The target is a PEP-CTERM protein-sorting domain-containing protein from Roseateles. The site is mostly loops, with short pieces of helix and strand, and it mixes aromatic side chains with small and polar residues. The binder is a nanobody, and both chains are numbered sequentially, with no antibody scheme.

Target sequence: MKKPMQRLAVAGLGLVLSASAAWADAPLLQEGFDGTGLPAGWTVANFSTSPASEGWFRPVSPADTFAAESGAAESYIASSVFTGATDAGGNPMGRIDTMLATAVVSMAEATTLTFSTRTVSGNAYGESLRIGAIVAGSFVELMTINPSLAVGAFPEQWTTYSVTLAAQGEDISGRYYFEYVVPDASVAGNFIGLDSVSVTVSPVPEPTGALLMLSGGALLLAWRRRATRA

Starting nanobody: QVQLQESGGGSVQPGGSLTLSCAASGYTENLILSGWFRQAPGKENEGVAAIMLFSGRTTYADSVKGRFTISRDNAKDTVYLRMNSLKPEDTAIYYCASRENFVWRKGYYDYWGQGTQVTVSS

Backbone model:
């Protein structure tokens, strides 16, 4: 009786109560960009045509772009078409390809990356952002925001996204990455921001046979092959 | 704010050399890009050379490649345009410009100098 979560079916709600105490302890990574520069253990790479700077940087004039989602106005990290080539008039050109990777986190269990992103208001250029993971030296693409570079389709206000990576196996660690790609900066791309990044261990739902296919756990997560679930 | 002041313009004969200077004053630590523009009589303003201030990477218009060199002296907050092998078609008012904003807006620079005349004639 005290464990009605067993009827569970319930696996969902009752376990959530019990797991919520465990979840509340700490994410594997939480970054609001409240410090200066690149966070400890994070890396950046600039694969653009004629790389001109660090590929991801702290904004310097938030009044001309936008304020961070929370904290000081400049407490986010950005990328822009000015990280690559320009012509003699200083106009952006060529391919932009800048990658930001988190510090190393455990990926032994399923993990969920949560982040917020946006571009400038009234952006006349299409933006795109790729999200994935680097696991054991291999790239795993997870999500692309606005892959067609449609003008107006990238959020112009802070918008939160989540992606889940299935368990990679005991003793496996890796990094999540964000990749700003603009095939031709003379006709697309401008400026994007990234804020409120966190990585948490994804909860393992407690299955019930009847809800296996249709329940909230029917999504793309919880890949652990548990003897009980299976 | 940033103020830009050009100097070094003047008259020379074809084949001569001049060096233009663009001294920046004020809060310059956030500048990311500087460039030189020119406007000849009856012509549109054109970009001549640009320098990305953090990397030092430079870009030139085809009409000046191999003859002009843009450079920066970080200790003096000054950008230079060394112009060699000058031709009559280089006659123009030369402007320096700088930006601190990573947001792209065509034709926009945050700060402009007032211009300096370069005249190349026999």
């Amino acid at each position: 009786m005290k464990k009605p979560m067993q009827r569970l079916a319930v696996a969902g709600l009752g376990l959530v109560l019990s797991a919520s105490a465990a979840w509340a302890d700490a994410p594997l990574l939480q970054e609001g960009f409240d410090g200066t520069g690149l966070p400890a253990g994070w890396t950046v790479a600039n694969f653009s045509t004629s790389p001109a700077s660090e590929g991801w940087f702290r904004p310097v004039s938030p009044a001309d772009t936008f304020a961070a989602e929370s904290g000081a106005a400049e407490s986010y990290i950005a990328s822009s078409v000015f990280t690559g080539a320009t012509d003699a008039g200083g106009n952006p050109m060529g391919r932009i390809d800048t990658m930001l990777a988190t510090a190393v986190v455990s990926m032994a269990e399923a993990t969920t990356l949560t982040f917020s992103t946006r571009t400038v208001s009234g952006n006349a250029y299409g933006e795109s952002l790729r999200i994935g993971a680097i696991v054991a030296g291999s790239f795993v693409e997870l999500m692309t925001i606005n892959p067609s570079l449609a003008v107006g389709a990238f959020p112009e206000q802070w918008t939160t996204y989540s992606v889940t990576l299935a368990a990679q196996g005991e003793d496996i660690s890796g990094r999540y990455y964000f990749e700003y790609v603009v095939p031709d900066a003379s006709v697309a791309g401008n400026f994007i921001g990234l804020d409120s990044v966190s990585v948490t261990v994804s909860p393992v739902p407690e299955p019930t046979g009847a809800l296996l296919m249709l329940s909230g756990g029917a999504l793309l997560l919880a890949w652990r092959r548990r003897a009980t679930r299976a | 704010q940033v103020q830009l002041q050009e100097s070094g313009g003047g008259s020379v004969q074809p084949g001569g050399s001049l060096t233009l200077s663009c001294a920046a004053s004020g809060y310059t630590e956030n500048l990311i890009l500087s460039g030189w523009f020119r406007q000849a009589p009856g012509k549109e303003n054109e970009g001549v050379a640009a320098i990305m201030l953090f990397s030092g990477r430079t870009t030139y218009a085809d009409s000046v490649k191999g003859r002009f060199t843009i450079s920066r002296d970080n200790a003096k907050d000054t950008v230079y345009l060394r112009m060699n092998s000058l031709k009559p078609e280089d006659t123009a008012i030369y402007y320096c410009a700088s930006r601190e904003n990573f947001v792209w807006r065509k034709g926009y620079y945050d700060y402009w100098g007032q211009g300096t005349q370069v005249t190349v004639s026999s």

All structures and outcomes here are computed, and none has been checked by experiment.

Initially, the nanobody's CDR3 lies across the target's Phe57, Phe82, Tyr125 and Phe191. CDR2 meets the target near Ala52 and Thr86, while CDR1 and the framework add smaller contacts. Mutations always refer to the binder, and each variant is built on the running best and compared with it.

The first variant is S55A/F102L. In CDR2, Ser55 hydrogen-bonds to the backbone of target Ala52. In CDR3, Phe102 sits against target Phe57, Ser80, Phe82 and Phe191, with a backbone hydrogen bond to Ser80. Predicted affinity falls. Alanine has no hydroxyl to bond with, and leucine keeps only Phe57 and Phe191. Either loss could be responsible.

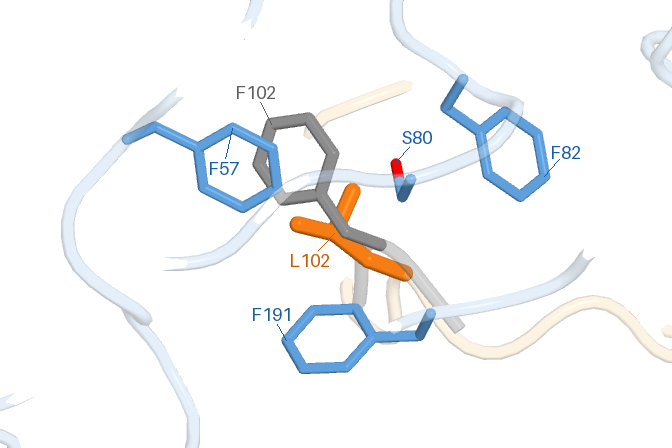
F102L beside target Phe57, Ser80, Phe82 and Phe191, with the old side chain gray, the new one orange and target residues blue. The close-ups each come from a single predicted structure, whose polar contacts are dashed; the text goes by what most predictions agree on, which may be fewer bonds.

W104R/Y108P changes two CDR3 residues. Trp104 contacts target Val81, Phe82, Pro92 and Tyr125, and its backbone bonds to Asn190, while Tyr108 has no steady partner. Predicted affinity rises, making this the running best. Arginine preserves those contacts and adds hydrogen bonds to Tyr125 and the backbone of Ala185 and Gly189. Its long stem and polar tip seem suited to a greasy patch edged with carbonyls. Pro108 also settles against target Gly89, Gly90 and Asn91, so both mutations may contribute.

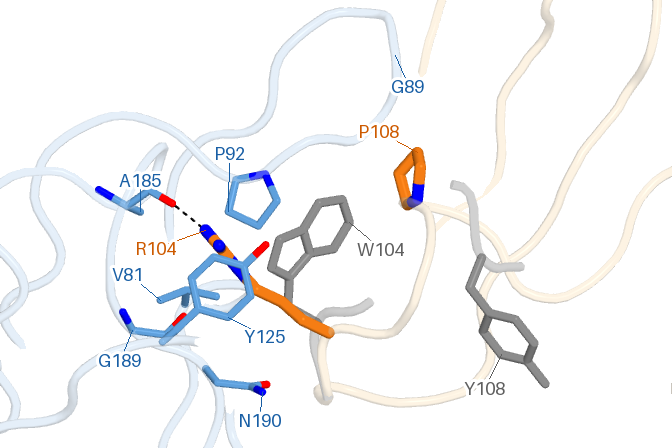
W104R and Y108P with target Val81, Gly89, Pro92, Tyr125, Ala185, Gly189 and Asn190.

Next is S55G/Y109R. Binder Ser55 bonds to target Ala52, and Tyr109 of CDR3 rests on target Gly89 and Gly90. Computed binding goes down sharply. The complex cannot be placed reliably, so there are no new contacts to interpret. Glycines expose flat backbone, which may suit a ring better than a flexible, charged chain.

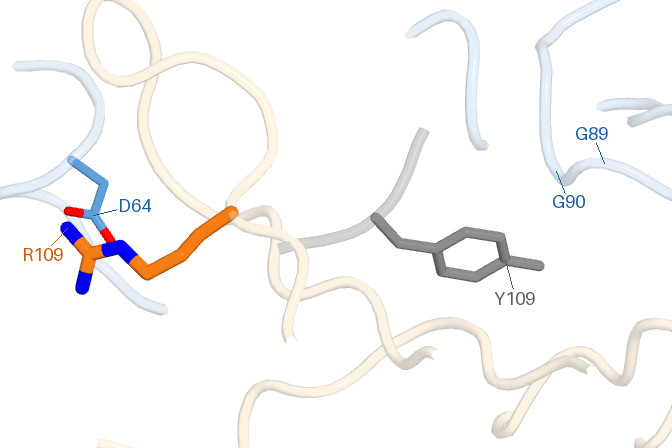
Y109R overlaid on the earlier pose, near target Asp64, Gly89 and Gly90.

In L33V/V103I, CDR1's Leu33 starts out touching target Phe82 and Gly90, and CDR3's Val103 touches Thr65, Val120 and Phe191. The pair is expected to hurt. The shorter Val33 no longer reaches the target, and Ile103 loses Phe191 despite being larger. Shape probably matters here as well as hydrophobicity.

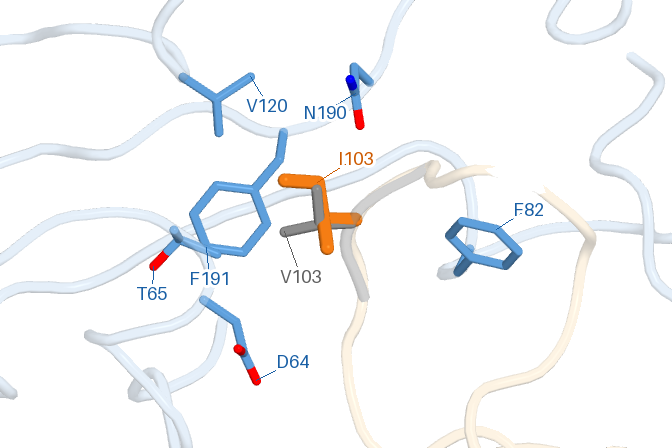
V103I among target Asp64, Thr65, Phe82, Val120, Asn190 and Phe191.

T59Y/Y109T replaces CDR2's Thr59, which lies against target Asp87 and Ala88, and the Tyr109 ring on Gly89 and Gly90. Predicted affinity decreases greatly, and no dependable pose emerges. Crowding at 59 and lost coverage at 109 are both plausible causes.

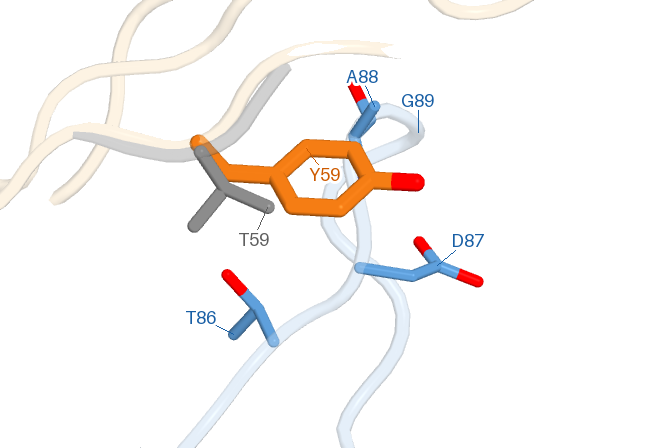
T59Y overlaid on the earlier pose, beside target Thr86, Asp87, Ala88 and Gly89.

With R57S/R99S/F102L, the binder changes Arg57, which contacts target Ser50 and bonds to the Pro51 backbone, Arg99, which touches target Phe82, and Phe102 in the aromatic cluster. The combination is predicted to be harmless. Neither serine reaches the target, suggesting that both arginines are dispensable. Leu102 this time holds target Phe57, Phe82 and the Ser80 backbone bond, so leucine can be tolerated in some settings.

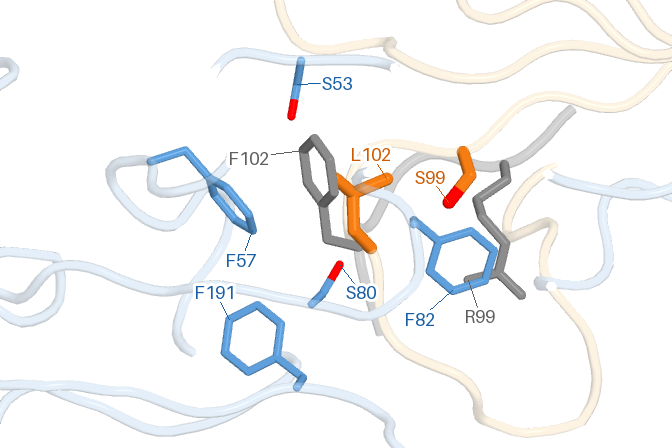
F102L and R99S with target Ser53, Phe57, Ser80, Phe82 and Phe191.

R104N/P108S alters binder Arg104, with its packing from target Val81 to Tyr125 and its hydrogen bonds, and Pro108, which lies along target Gly89 to Asn91. Computed binding drops steeply, leaving the pose uncertain. Asparagine is probably too short to do arginine's job, and serine may loosen the loop.

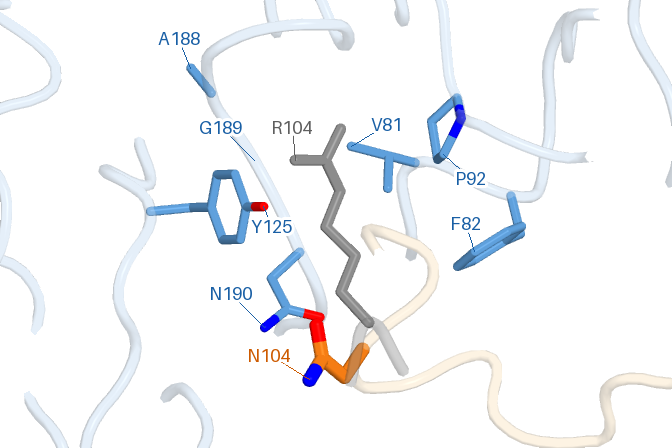
R104N overlaid on the earlier pose, with target Val81, Phe82, Pro92, Tyr125, Ala188, Gly189 and Asn190.

R57K/F102Y makes conservative swaps at binder Arg57, beside target Ser50 and Pro51, and at Phe102, among the target's phenylalanines. Predicted affinity increases, and both are carried forward. Lys57 keeps Ser50 but drops the Pro51 bond, while Tyr102 reproduces the old ring's contacts. Nothing in these contacts explains the gain.

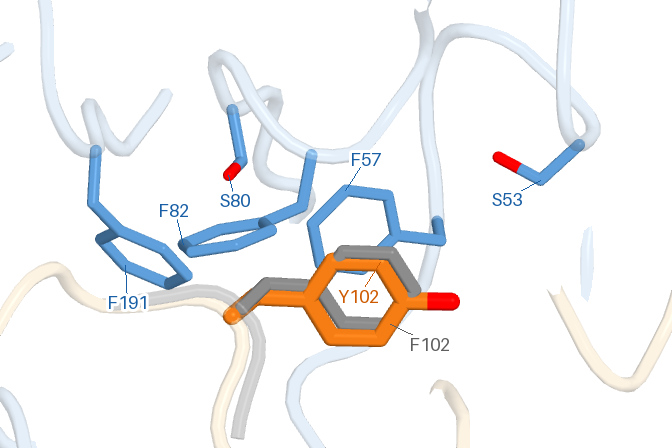
F102Y with target Ser53, Phe57, Ser80, Phe82 and Phe191.

R99M/R104G/R105K changes three CDR3 arginines. Arg99 touches target Phe82, Arg104 now bonds to the backbone of target Ala185, Ala188 and Gly189, and Arg105 forms a salt bridge with target Asp64. This is expected to hurt badly. Met99 keeps Phe82, but Gly104 only grazes the surface, and Lys105 trades the salt bridge for a backbone bond to Asn190. Binder Tyr102 also leaves Ser80. Removing the side chain at 104 is the likeliest main cause.

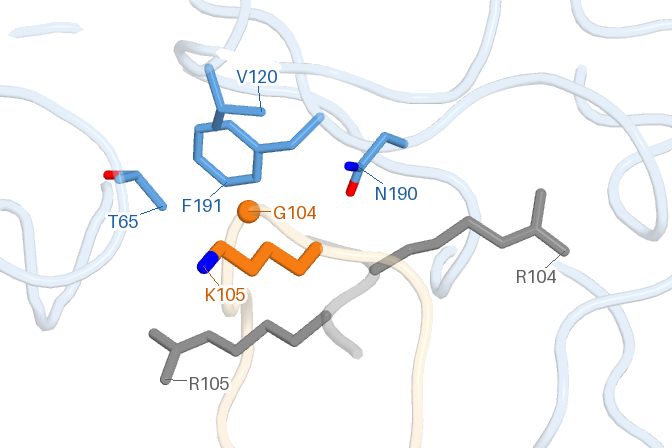
R104G and R105K, with the old binder overlaid on the new pose, near target Thr65, Val120, Asn190 and Phe191.

Y102N/R104L swaps the binder ring in the phenylalanine cluster and the arginine that bonds to the target loop around Gly189. Predicted affinity falls. Asn102 hydrogen-bonds to target Ser80 but loses Phe82. Leu104 retains most of the packing without the side-chain hydrogen bonds, which hints that hydrophobic contact does only part of the work there.

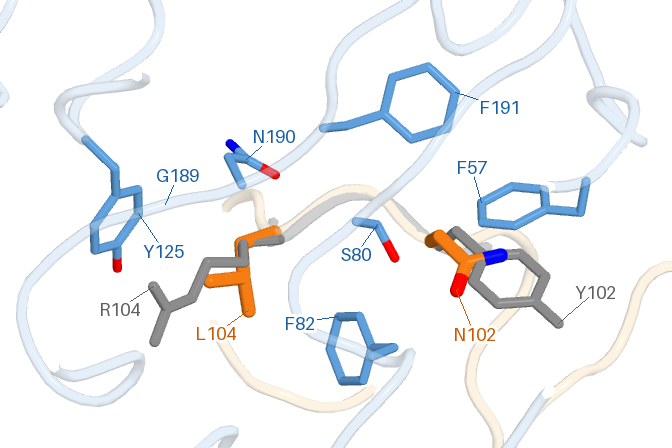
R104L and Y102N with target Phe57, Ser80, Phe82, Tyr125, Gly189, Asn190 and Phe191.

In Y102V/R105V, valines replace the same binder ring and the arginine paired with target Asp64. Computed binding goes down. Val102 leaves the aromatic cluster for Asp64, and Val105 makes no lasting contact. Valine appears too short for the first role and lacks the charge for the second.

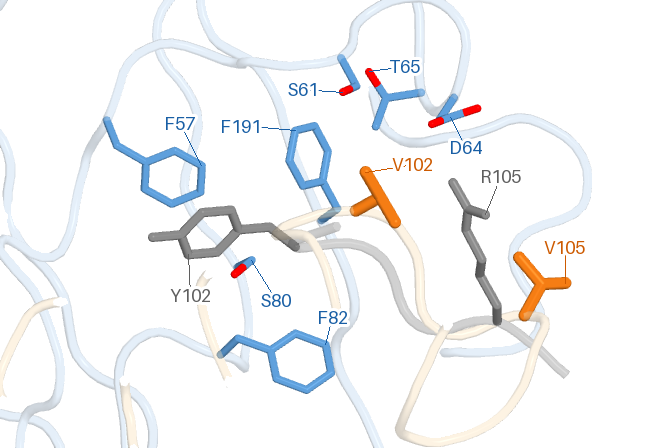
Y102V and R105V with target Phe57, Ser61, Asp64, Thr65, Ser80, Phe82 and Phe191.

F54A/N101S trims CDR2's Phe54, which just brushes target Ala52, and CDR3's Asn101, which hydrogen-bonds to target Asp64. It is predicted to be helpful and becomes the running best. Ser101 keeps the bond, and Ala54 has no steady contact. Shedding an underused ring may help, but the contacts offer no clear reason.

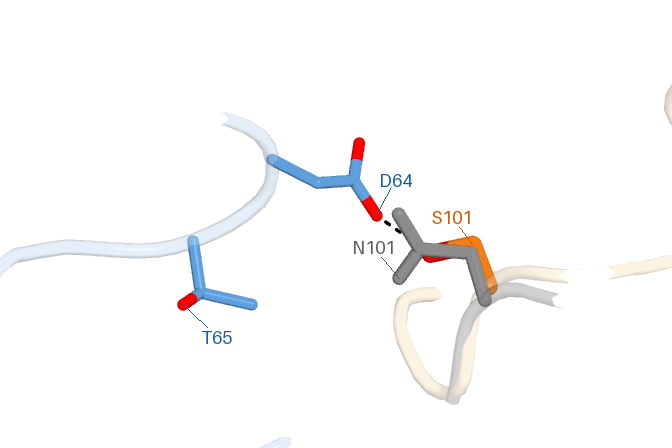
N101S beside target Asp64 and Thr65.

Y102E/Y109A replaces binder Tyr102, in the aromatic cluster, and Tyr109, on target Gly90. Predicted affinity plunges. Glu102 bonds to target Ser80 but loses Phe82, Ala109 is out of reach, and binder Pro108 comes off Gly89 and Gly90. Placing an acid among phenylalanines and uncovering the glycine loop are both likely to be costly.

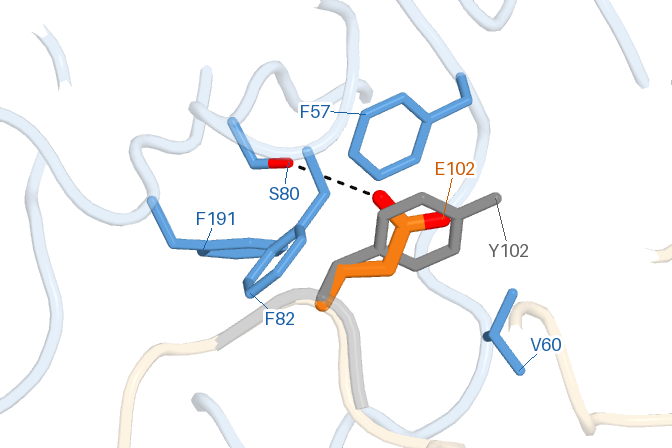
Y102E with target Phe57, Val60, Ser80, Phe82 and Phe191.

R99D/R104L changes binder Arg99, on target Phe82, and Arg104, which bridges that patch and the Gly189 loop. Computed binding falls a long way, with no trustworthy pose. Leucine cannot make arginine's side-chain bonds, and aspartate may add a penalty by bringing negative charge toward a site containing target Asp64.

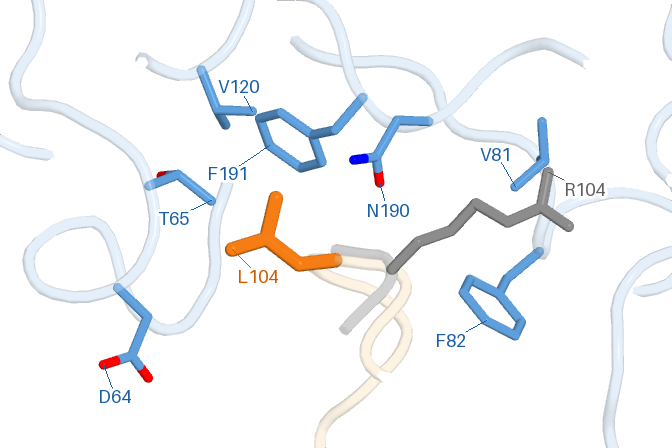
R104L with target Asp64, Thr65, Val81, Phe82, Val120, Asn190 and Phe191.

R99Q/Y102R/Y109F involves binder Arg99 on target Phe82, Tyr102 in the cluster and Tyr109 on target Gly90. Predicted affinity is essentially unchanged, so the running best stays. Gln99 keeps Phe82, and Phe109 covers Gly89 and Gly90. Arg102 holds target Phe57, Phe191 and the Ser80 backbone bond, perhaps because its flat, positive tip can stand in for a ring against aromatics.

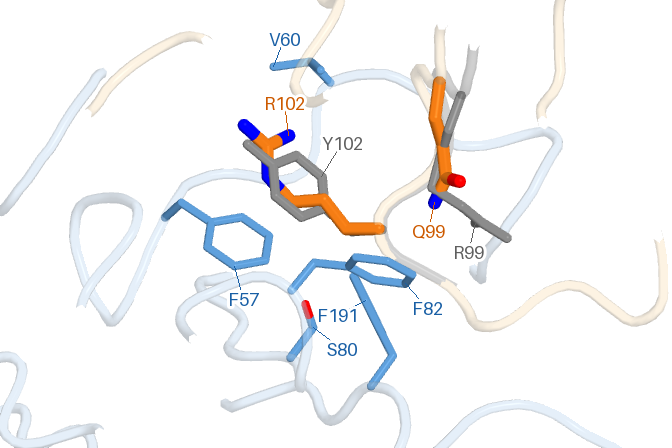
Y102R and R99Q with target Phe57, Val60, Ser80, Phe82 and Phe191.

M52P/L53V/R99K changes CDR2's Met52, which touches target Ala52, its neighbor Leu53, which has no steady contact, and Arg99 on target Phe82. Computed binding goes up, and all three are kept. Pro52 and Lys99 retain the old partners, while Val53 stays clear of the target. Binder Ala54 now meets target Ser53, and Ser55 makes a backbone-to-backbone bond with Ala52. Proline may favor a better-fitting CDR2 shape, though its effect is not isolated.

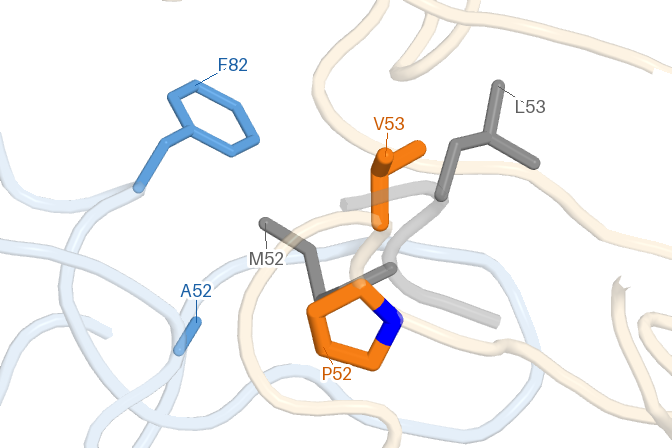
M52P and L53V with target Ala52 and Phe82.

N30S/Y109F alters CDR1's Asn30, against target Val60, and Tyr109, against target Gly90. Predicted affinity holds about level, and neither is adopted. Ser30 only skims Val60, while Phe109 stays on Gly90, suggesting again that the hydroxyl at 109 is unnecessary.

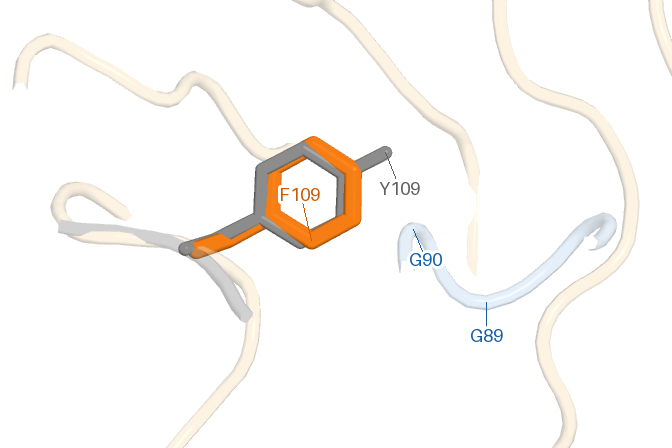
Y109F beside target Gly89 and Gly90.

The best design overall carries M52P/L53V/F54A/R57K/R99K/N101S/F102Y/W104R/Y108P. Its predicted affinity is far above that of the start, and its interface is modelled with confidence.

Final nanobody: QVQLQESGGGSVQPGGSLTLSCAASGYTENLILSGWFRQAPGKENEGVAAIPVASGKTTYADSVKGRFTISRDNAKDTVYLRMNSLKPEDTAIYYCASKESYVRRKGPYDYWGQGTQVTVSS

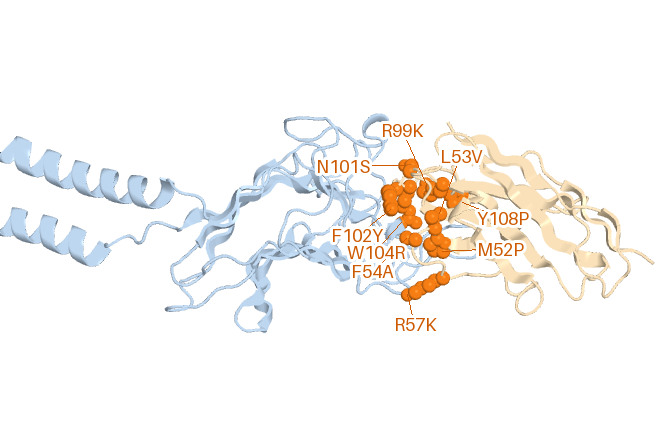
The final complex, with the target pale blue, the binder pale orange and side chains that differ from the start as orange spheres.

The predictions favor an interface carried by CDR3. At binder position 104 they prefer arginine, which both packs against the target's Val81, Phe82, Pro92 and Tyr125 and bonds to backbone around Gly189. Position 102 does best with an aromatic ring among target Phe57, Phe82 and Phe191, although arginine and leucine are tolerated in some combinations. Valine at 103 fits against Thr65, Val120 and Phe191, while serine at 101 and arginine at 105 suit Asp64. The target's glycine loop appears to want proline at 108 and a ring at 109.

In the other loops, the favored design keeps Leu33, Ser55 and Thr59, and has compact residues at 52 to 54. Binder positions 30, 57 and 99 look more forgiving. The predictions argue against short side chains at 104, small polar residues or valine at 102, acids at 99 or 102, and losing the ring at 109. Since every variant combines mutations, these are inferred preferences rather than individually established effects.